Target, a NUDIX domain-containing protein from Bacteroidota: MRKIFNNTAQLILKPSQSKKHTIPQLQRIVQQFFSKKQDAIVMHHNIDEAWHVVQAECIPVIAAGGLIKRHSTYLFIYRNGFWDLPKGKHDAGERIFETAIRECSEECALSASKLKILKPLDCTYHLYSLKKRPVLKTTFWFIMHYSGKTNGKPQISEGITKVKWFTKTQIKARLHEMYPSVQELLKAFVL

Starting design, a 63-residue minibinder: MNIKGWSREDLKILEKQLKERIDALVAIIIDYLKYGNPGNIESYEKQFKEAMELLAETRSLLA

Folding the sequences together gives this model.
Amino acid sequence: MRKIFNNTAQLILKPSQSKKHTIPQLQRIVQQFFSKKQDAIVMHHNIDEAWHVVQAECIPVIAAGGLIKRHSTYLFIYRNGFWDLPKGKHDAGERIFETAIRECSEECALSASKLKILKPLDCTYHLYSLKKRPVLKTTFWFIMHYSGKTNGKPQISEGITKVKWFTKTQIKARLHEMYPSVQELLKAFVL
Amino acid sequence: MNIKGWSREDLKILEKQLKERIDALVAIIIDYLKYGNPGNIESYEKQFKEAMELLAETRSLLA
């Protein structure tokens, strides 16, 4: 099963023993999901084939980010009215985990030398508009340990206005203030 | 990145993420070839090779 987010809407690709949607039908569903931002479910006997059709409809972009842990707390950024995890686009010439560390360091003003990747997390997928074609952003997530002494500061030039460390209880209380893709990641790996 | 000593559970998650990383890199390479940006492609080809190598190491540790 694959989930793709567009703001609060989600497109779900499910395996099926029977073929429910043809390739042209899937292409239309992707276009409608992008333009109308309505929840949709696609059933297909070959989920990987359906996924490649979705990818072919989109401009591919890679991003990476981190779920940064310090003791019993996790670091969040506030941007565009939502709590989010620090992340950013992959730069050519760096490895994906280097992108994750760099973006966490830049967006939160944390020393990169104090960030250590502990383990990988599941990817998230997000659609958004950059041009006529939709952009499919694949974000590679890592849990990190922060060993530094500073609490971090928001990177204002990127529209980040707050950086906060939340306990699991505080995360639960604020889930509705987070993007659905972040909520799913936290439910799977933290809560 | 040193993945020796990671649990089997964490290595399985990494294997899954690396497969997705390789898939996303292939999509980028195809899109660049289709829309005429081959000059940027060498960096993504290097990333693809490195992801394949890390996937092989991950699978070796899981064996």

The site spans the target's strands around Pro60, Ile62, Pro120 and Phe140, neighboring loops at 90–95 and 121–123, and helix residues such as Ile96 and Phe97. The binder meets it with an N-terminal loop and two helices. All structures and binding effects here are model predictions, and experiments might show something different. Each candidate is made from the working design, the best one so far, and compared with it.

The first candidate changes binder Ile13 to Tyr. This helix 1 isoleucine rests against target Pro120 and Leu121. The candidate scores far below the starting design and has no reliable pose. A long aromatic side chain may be too large for a spot that a compact aliphatic one fits.

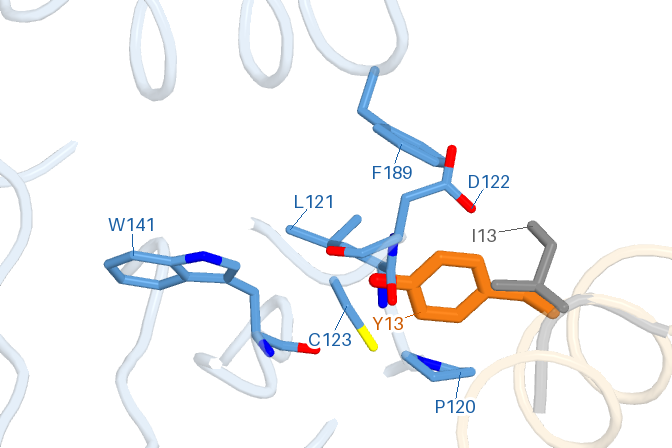
Ile13 to Tyr, overlaid on the earlier pose near target Pro120 and Leu121, with the old side chain gray, the new one orange and target residues blue. Each close-up shows one of several predicted models, with close polar atoms joined by dashes; the text counts only contacts that most of the models share.

In the binder's N-terminal loop, Met1 to Ala shortens a side chain that lies against target Phe97. The modelled interface deteriorates sharply, leaving the binder's placement uncertain. Alanine probably cannot reach the ring, so this end of the binder would lose a hydrophobic anchor.

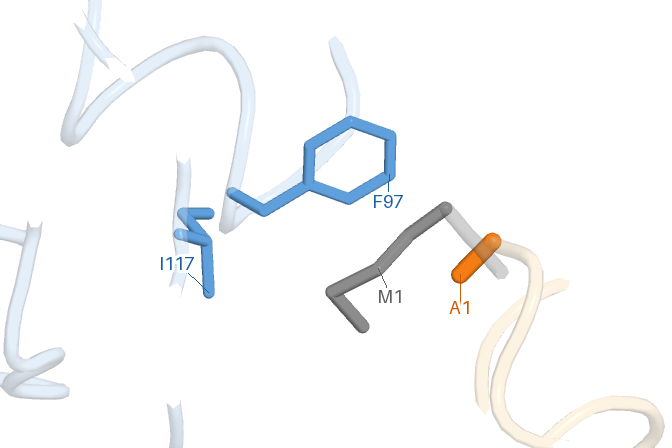
Met1 to Ala, overlaid on the earlier pose beside target Phe97 and Ile117.

Glu20 to Phe replaces a helix 1 residue that forms a salt bridge with target Arg2, hydrogen-bonds to Tyr125 and touches Cys123. The predicted effect is neutral, and Glu20 stays. The ring lies against Arg2 and Cys123, while binder Asp23 gains a hydrogen bond to target His52. These contacts may offset the lost polar ones.

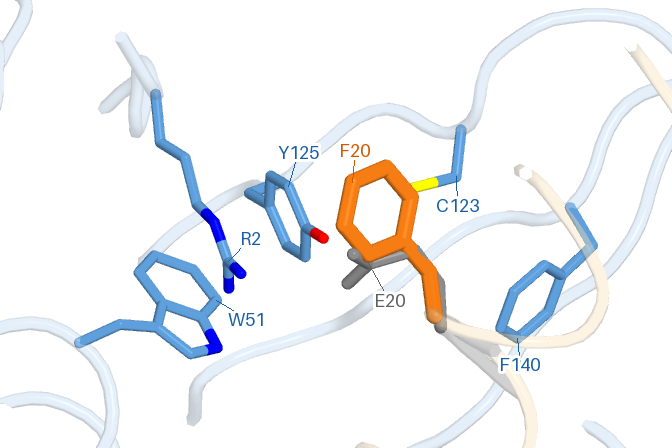
Glu20 to Phe, with target Arg2, Cys123 and Tyr125.

The next candidate combines Met1 to Gly, Ile13 to Phe and Glu20 to Asn. The original residues contact target Phe97, the Pro120–Leu121 pair, and the Arg2, Cys123 and Tyr125 cluster, respectively. It scores far below the working design, with no dependable pose. The mutations cannot be separated, although the first two resemble changes that are each costly alone.

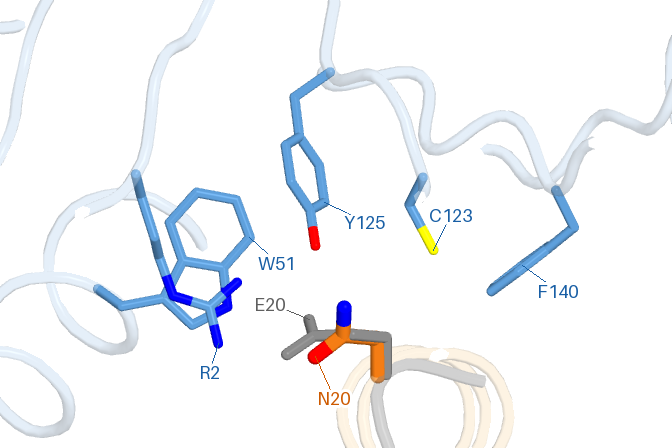
Glu20 to Asn, overlaid on the earlier pose near target Arg2 and Tyr125.

Gln17 to Arg alters a helix 1 residue that hydrogen-bonds to the backbone of target Leu121 and Trp141 and sits against Phe140 and Phe142. The predicted effect is strongly negative, and no convincing pose emerges. Glutamine's amide can both donate and accept hydrogen bonds. Arginine is longer, charged and only a donor through its side chain, so it probably cannot satisfy the same backbone groups.

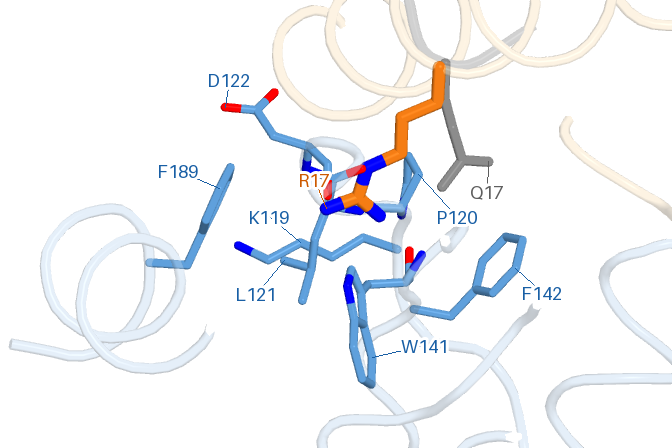
Gln17 to Arg, overlaid on the earlier pose among target Leu121, Trp141 and Phe142.

On helix 2, Tyr44 to Ser removes a ring that touches target His90. The modelled interface deteriorates greatly, and the binder has no well-defined position. One lost contact hardly explains so much, and the tyrosine may also support the binder's own fold.

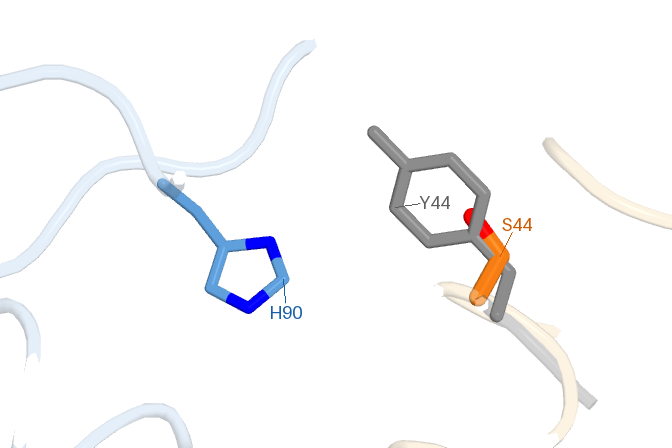
Tyr44 to Ser, overlaid on the earlier pose next to target His90.

Arg21 to Glu reverses the charge of a helix 1 residue lying against target Ile96 and Phe140. The candidate scores above the starting design and becomes the working design. Glu21 keeps both contacts and adds a salt bridge to target Arg95. Nearby, binder Glu20 reaches target Phe140 and binder Tyr44 reaches Ala92, while binder Ser43 loses its hydrogen bond to the backbone of target Gly93. An acid probably suits the neighborhood of Arg95 better than a second positive charge does.

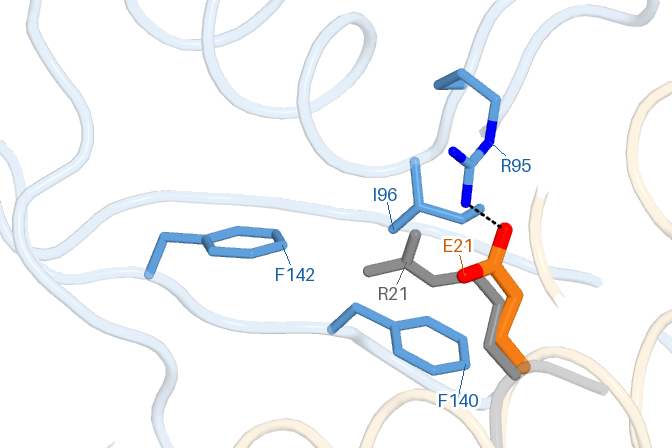
Arg21 to Glu, with target Arg95, Ile96 and Phe140.

Asp10 to Gly, Glu21 to Asp and Ile28 to Leu come together on helix 1. Asp10 touches target Lys119, Glu21 has the contacts just described, and Ile28 covers target Pro60 and Ile62. The predicted effect is strongly negative, with no trustworthy pose. Glycine could loosen the helix, aspartate could fall short of its partners, or leucine could fit less well, but no mutation is tested alone.

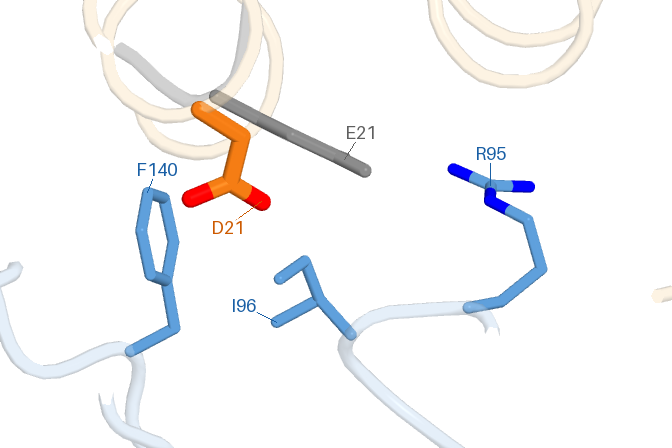
Glu21 to Asp, overlaid on the earlier pose near target Arg95, Ile96 and Phe140.

Glu20 to Asp shortens the acid that pairs with target Arg2, hydrogen-bonds to Tyr125 and touches Cys123 and Phe140. This candidate scores level with the working design and is not kept. Aspartate retains the salt bridge, the hydrogen bond and the Phe140 contact, and leans on Tyr125 in place of Cys123. Since phenylalanine is also tolerated, position 20 seems able to meet this surface in several ways.

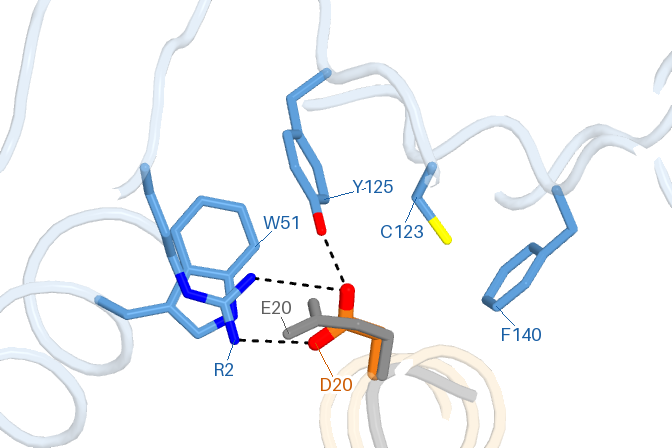
Glu20 to Asp, with target Arg2, Tyr125 and Phe140.

Another candidate carries Gln17 to Phe, Glu20 to Met and Asp23 to Leu. Gln17 bonds to the backbone of target Leu121 and Trp141, Glu20 to Arg2 and Tyr125, and Asp23 now to His52. The modelled interface deteriorates. Phe17 spreads over target residues 120–123 and 140–142, Met20 also packs broadly, and Leu23 only grazes target Trp51 and His52. Wider nonpolar contact apparently fails to repay the lost hydrogen bonds and salt bridge, though each mutation's share is unknown.

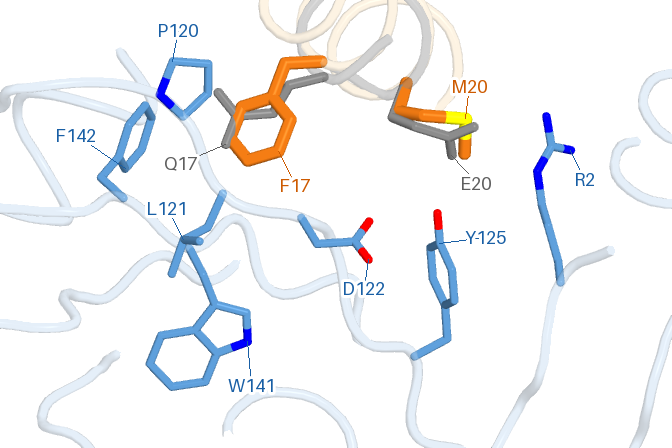
Gln17 to Phe and Glu20 to Met, with target Arg2, Leu121, Tyr125 and Trp141.

Ala24 to Val on helix 1 is combined with Ser43 to Ala and Gln47 to Met on helix 2. Ala24 touches target Ile62, Ser43 touches Ala92, and Gln47 hydrogen-bonds to His90 and the backbone of Glu94. The modelled interface improves, and all three mutations enter the working design. Val24 contacts both target Ile62 and Phe140, Met47 lies against His90 and Ile96, and Ala43 makes only faint contact. Better coverage of this hydrophobic patch is a plausible reason, but the gain belongs to the set as a whole.

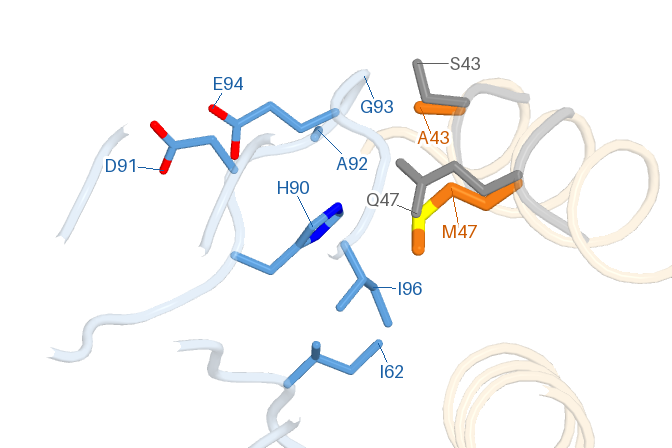
Gln47 to Met and Ser43 to Ala, with target His90, Ala92, Glu94 and Ile96.

Asp10 to Ser removes a helix 1 charge that rests against target Lys119. The modelled interface is essentially unchanged, so Asp10 remains. Serine just brushes Lys119 and Pro120, while binder Leu14 settles against Pro120. The aspartate's contact appears to contribute little.

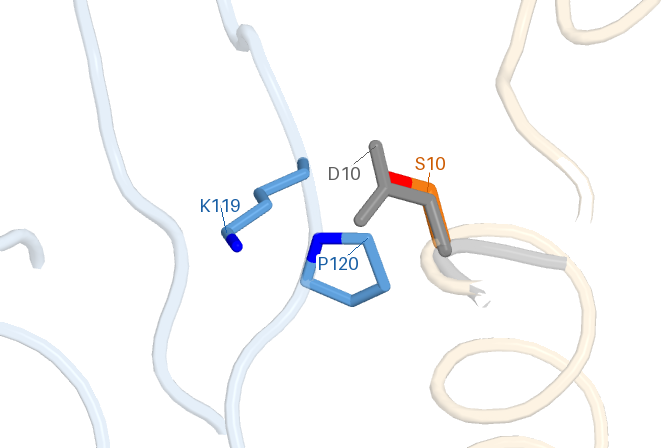
Asp10 to Ser, beside target Lys119 and Pro120.

Asp23 to Gly takes away a side chain that by now only skims target Arg2, Trp51 and Gln55. The predicted effect is negligible, and the working design stands. Glycine retains a faint contact with Gln55. There is probably little interaction here to lose.

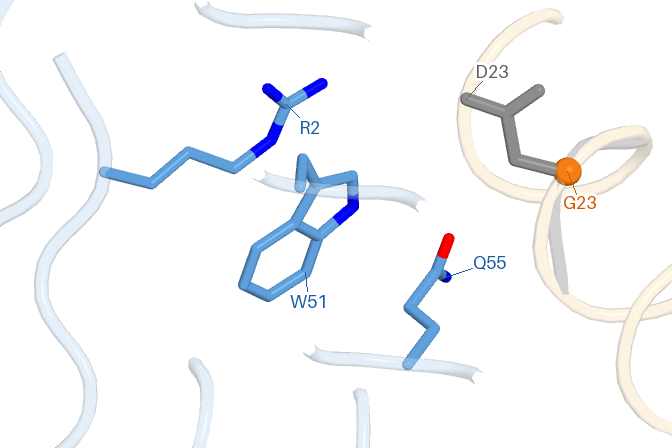
Asp23 to Gly, with target Arg2, Trp51 and Gln55.

Val24 to Thr puts a hydroxyl in place of a methyl on the residue touching target Ile62 and Phe140. The candidate scores about the same, and valine is retained. Threonine holds on to Ile62 but not Phe140, while binder Glu20 gains a hydrogen bond to target Trp51. The similar branched shape, perhaps helped by that bond, may explain the tolerance.

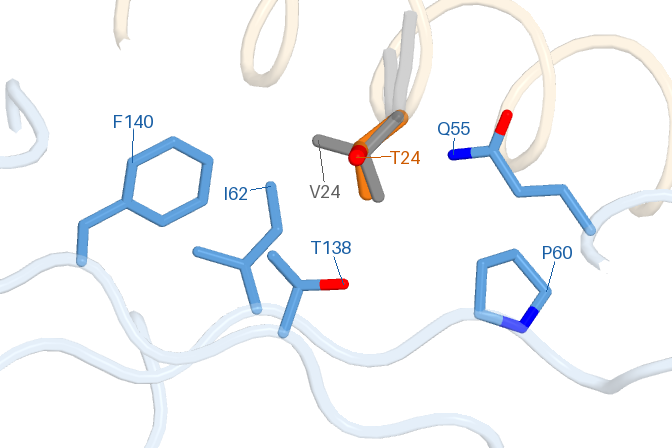
Val24 to Thr, with target Ile62 and Phe140.

The following candidate has Glu21 to Val, Val24 to Ile and Glu50 to Ala. Glu21 lies against target Ile96 and Phe140, Val24 against Ile62 and Phe140, and Glu50 on helix 2 now supplies the salt bridge to Arg95. The predicted effect is strongly negative. Val21 keeps the packing partners, Ile24 adds target Pro60 and Thr138, and Ala50 still touches Arg95 but cannot pair with its charge. Binder Lys16 also loses its salt bridge to target Asp122. Removing both acids near Arg95 is a likely cause, although crowding by Ile24 cannot be excluded.

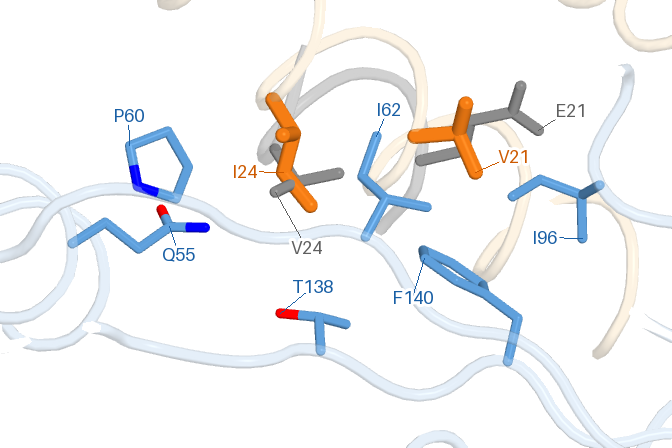
Val24 to Ile and Glu21 to Val, with target Pro60, Ile62, Ile96 and Phe140.

Lys16 to Leu replaces the helix 1 residue that forms that salt bridge with target Asp122. The modelled interface neither improves nor deteriorates appreciably, and Lys16 stays. Leucine finds no stable contact with the target. The ion pair may be worth little, as is common for solvent-exposed ones.

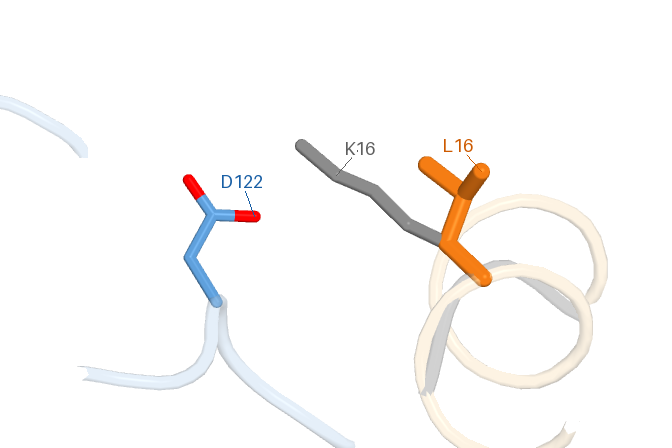
Lys16 to Leu, next to target Asp122.

Leu14 to Val and Glu21 to Phe on helix 1 are joined by Ala51 to Tyr on helix 2. Leu14 grazes target Pro120, Glu21 contacts Ile96 and Phe140, and Ala51 only brushes Arg95. The candidate scores below the working design. Val14 meets target Pro120, Phe21 adds Ile62 to its partners, and Tyr51 hydrogen-bonds to the backbone of Ile96. However, binder Val24, Met47 and Glu50 lose their packing against target Phe140, Ile96 and Arg95, respectively. The new rings may displace their neighbors, and the lost acid may matter too.

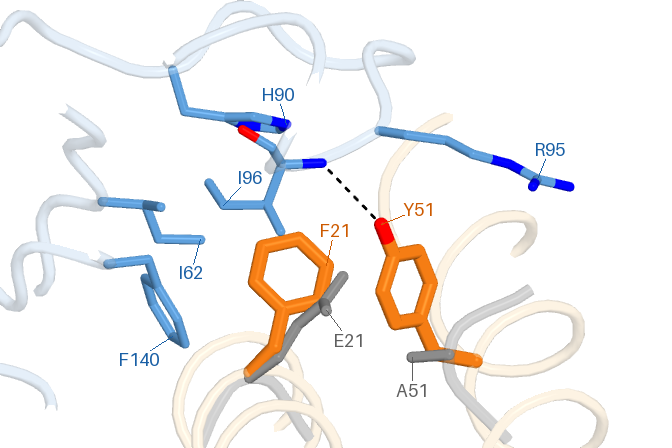
Glu21 to Phe and Ala51 to Tyr, with target Ile62, Arg95, Ile96 and Phe140.

The best design overall carries Arg21 to Glu, Ala24 to Val, Ser43 to Ala and Gln47 to Met. It scores far above the starting design, and its interface is predicted with confidence.

Final sequence: MNIKGWSREDLKILEKQLKEEIDVLVAIIIDYLKYGNPGNIEAYEKMFKEAMELLAETRSLLA

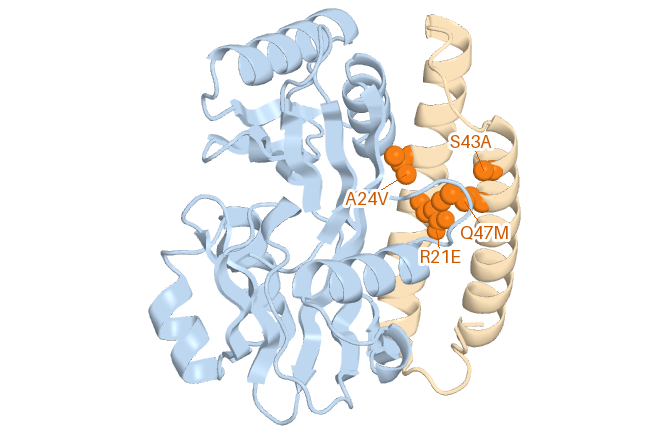
The final complex, with the target pale blue, the binder pale orange and side chains that differ from the start as orange spheres.

Against this target, the predictions favor a long hydrophobic side chain at binder position 1 for target Phe97, a compact aliphatic one at 13 for Pro120 and Leu121, and glutamine at 17 for the backbone of Leu121 and Trp141. They favor modest nonpolar side chains on the target's Pro60, Ile62, Ile96 and Phe140 patch, supplied by binder Val24 (or threonine), Ile28 and Met47, though the evidence comes mostly from combined mutations. Near target Arg95 they prefer acids, with Glu21 packing close by and Glu50 making the final salt bridge. Binder Tyr44 is best retained, even though it has no steady target contact in the final model. Binder Asp31 and Tyr35 meet target Arg133 but are untested, while positions 10, 16, 20 and 23 tolerate the single mutations tried.

The changes the predictions disfavor are truncating Met1 or Tyr44, placing an aromatic ring at 13 and placing arginine at 17 or 21. They also weigh against trading several polar interactions for hydrophobic bulk, since candidates that touch more of the target can still score lower.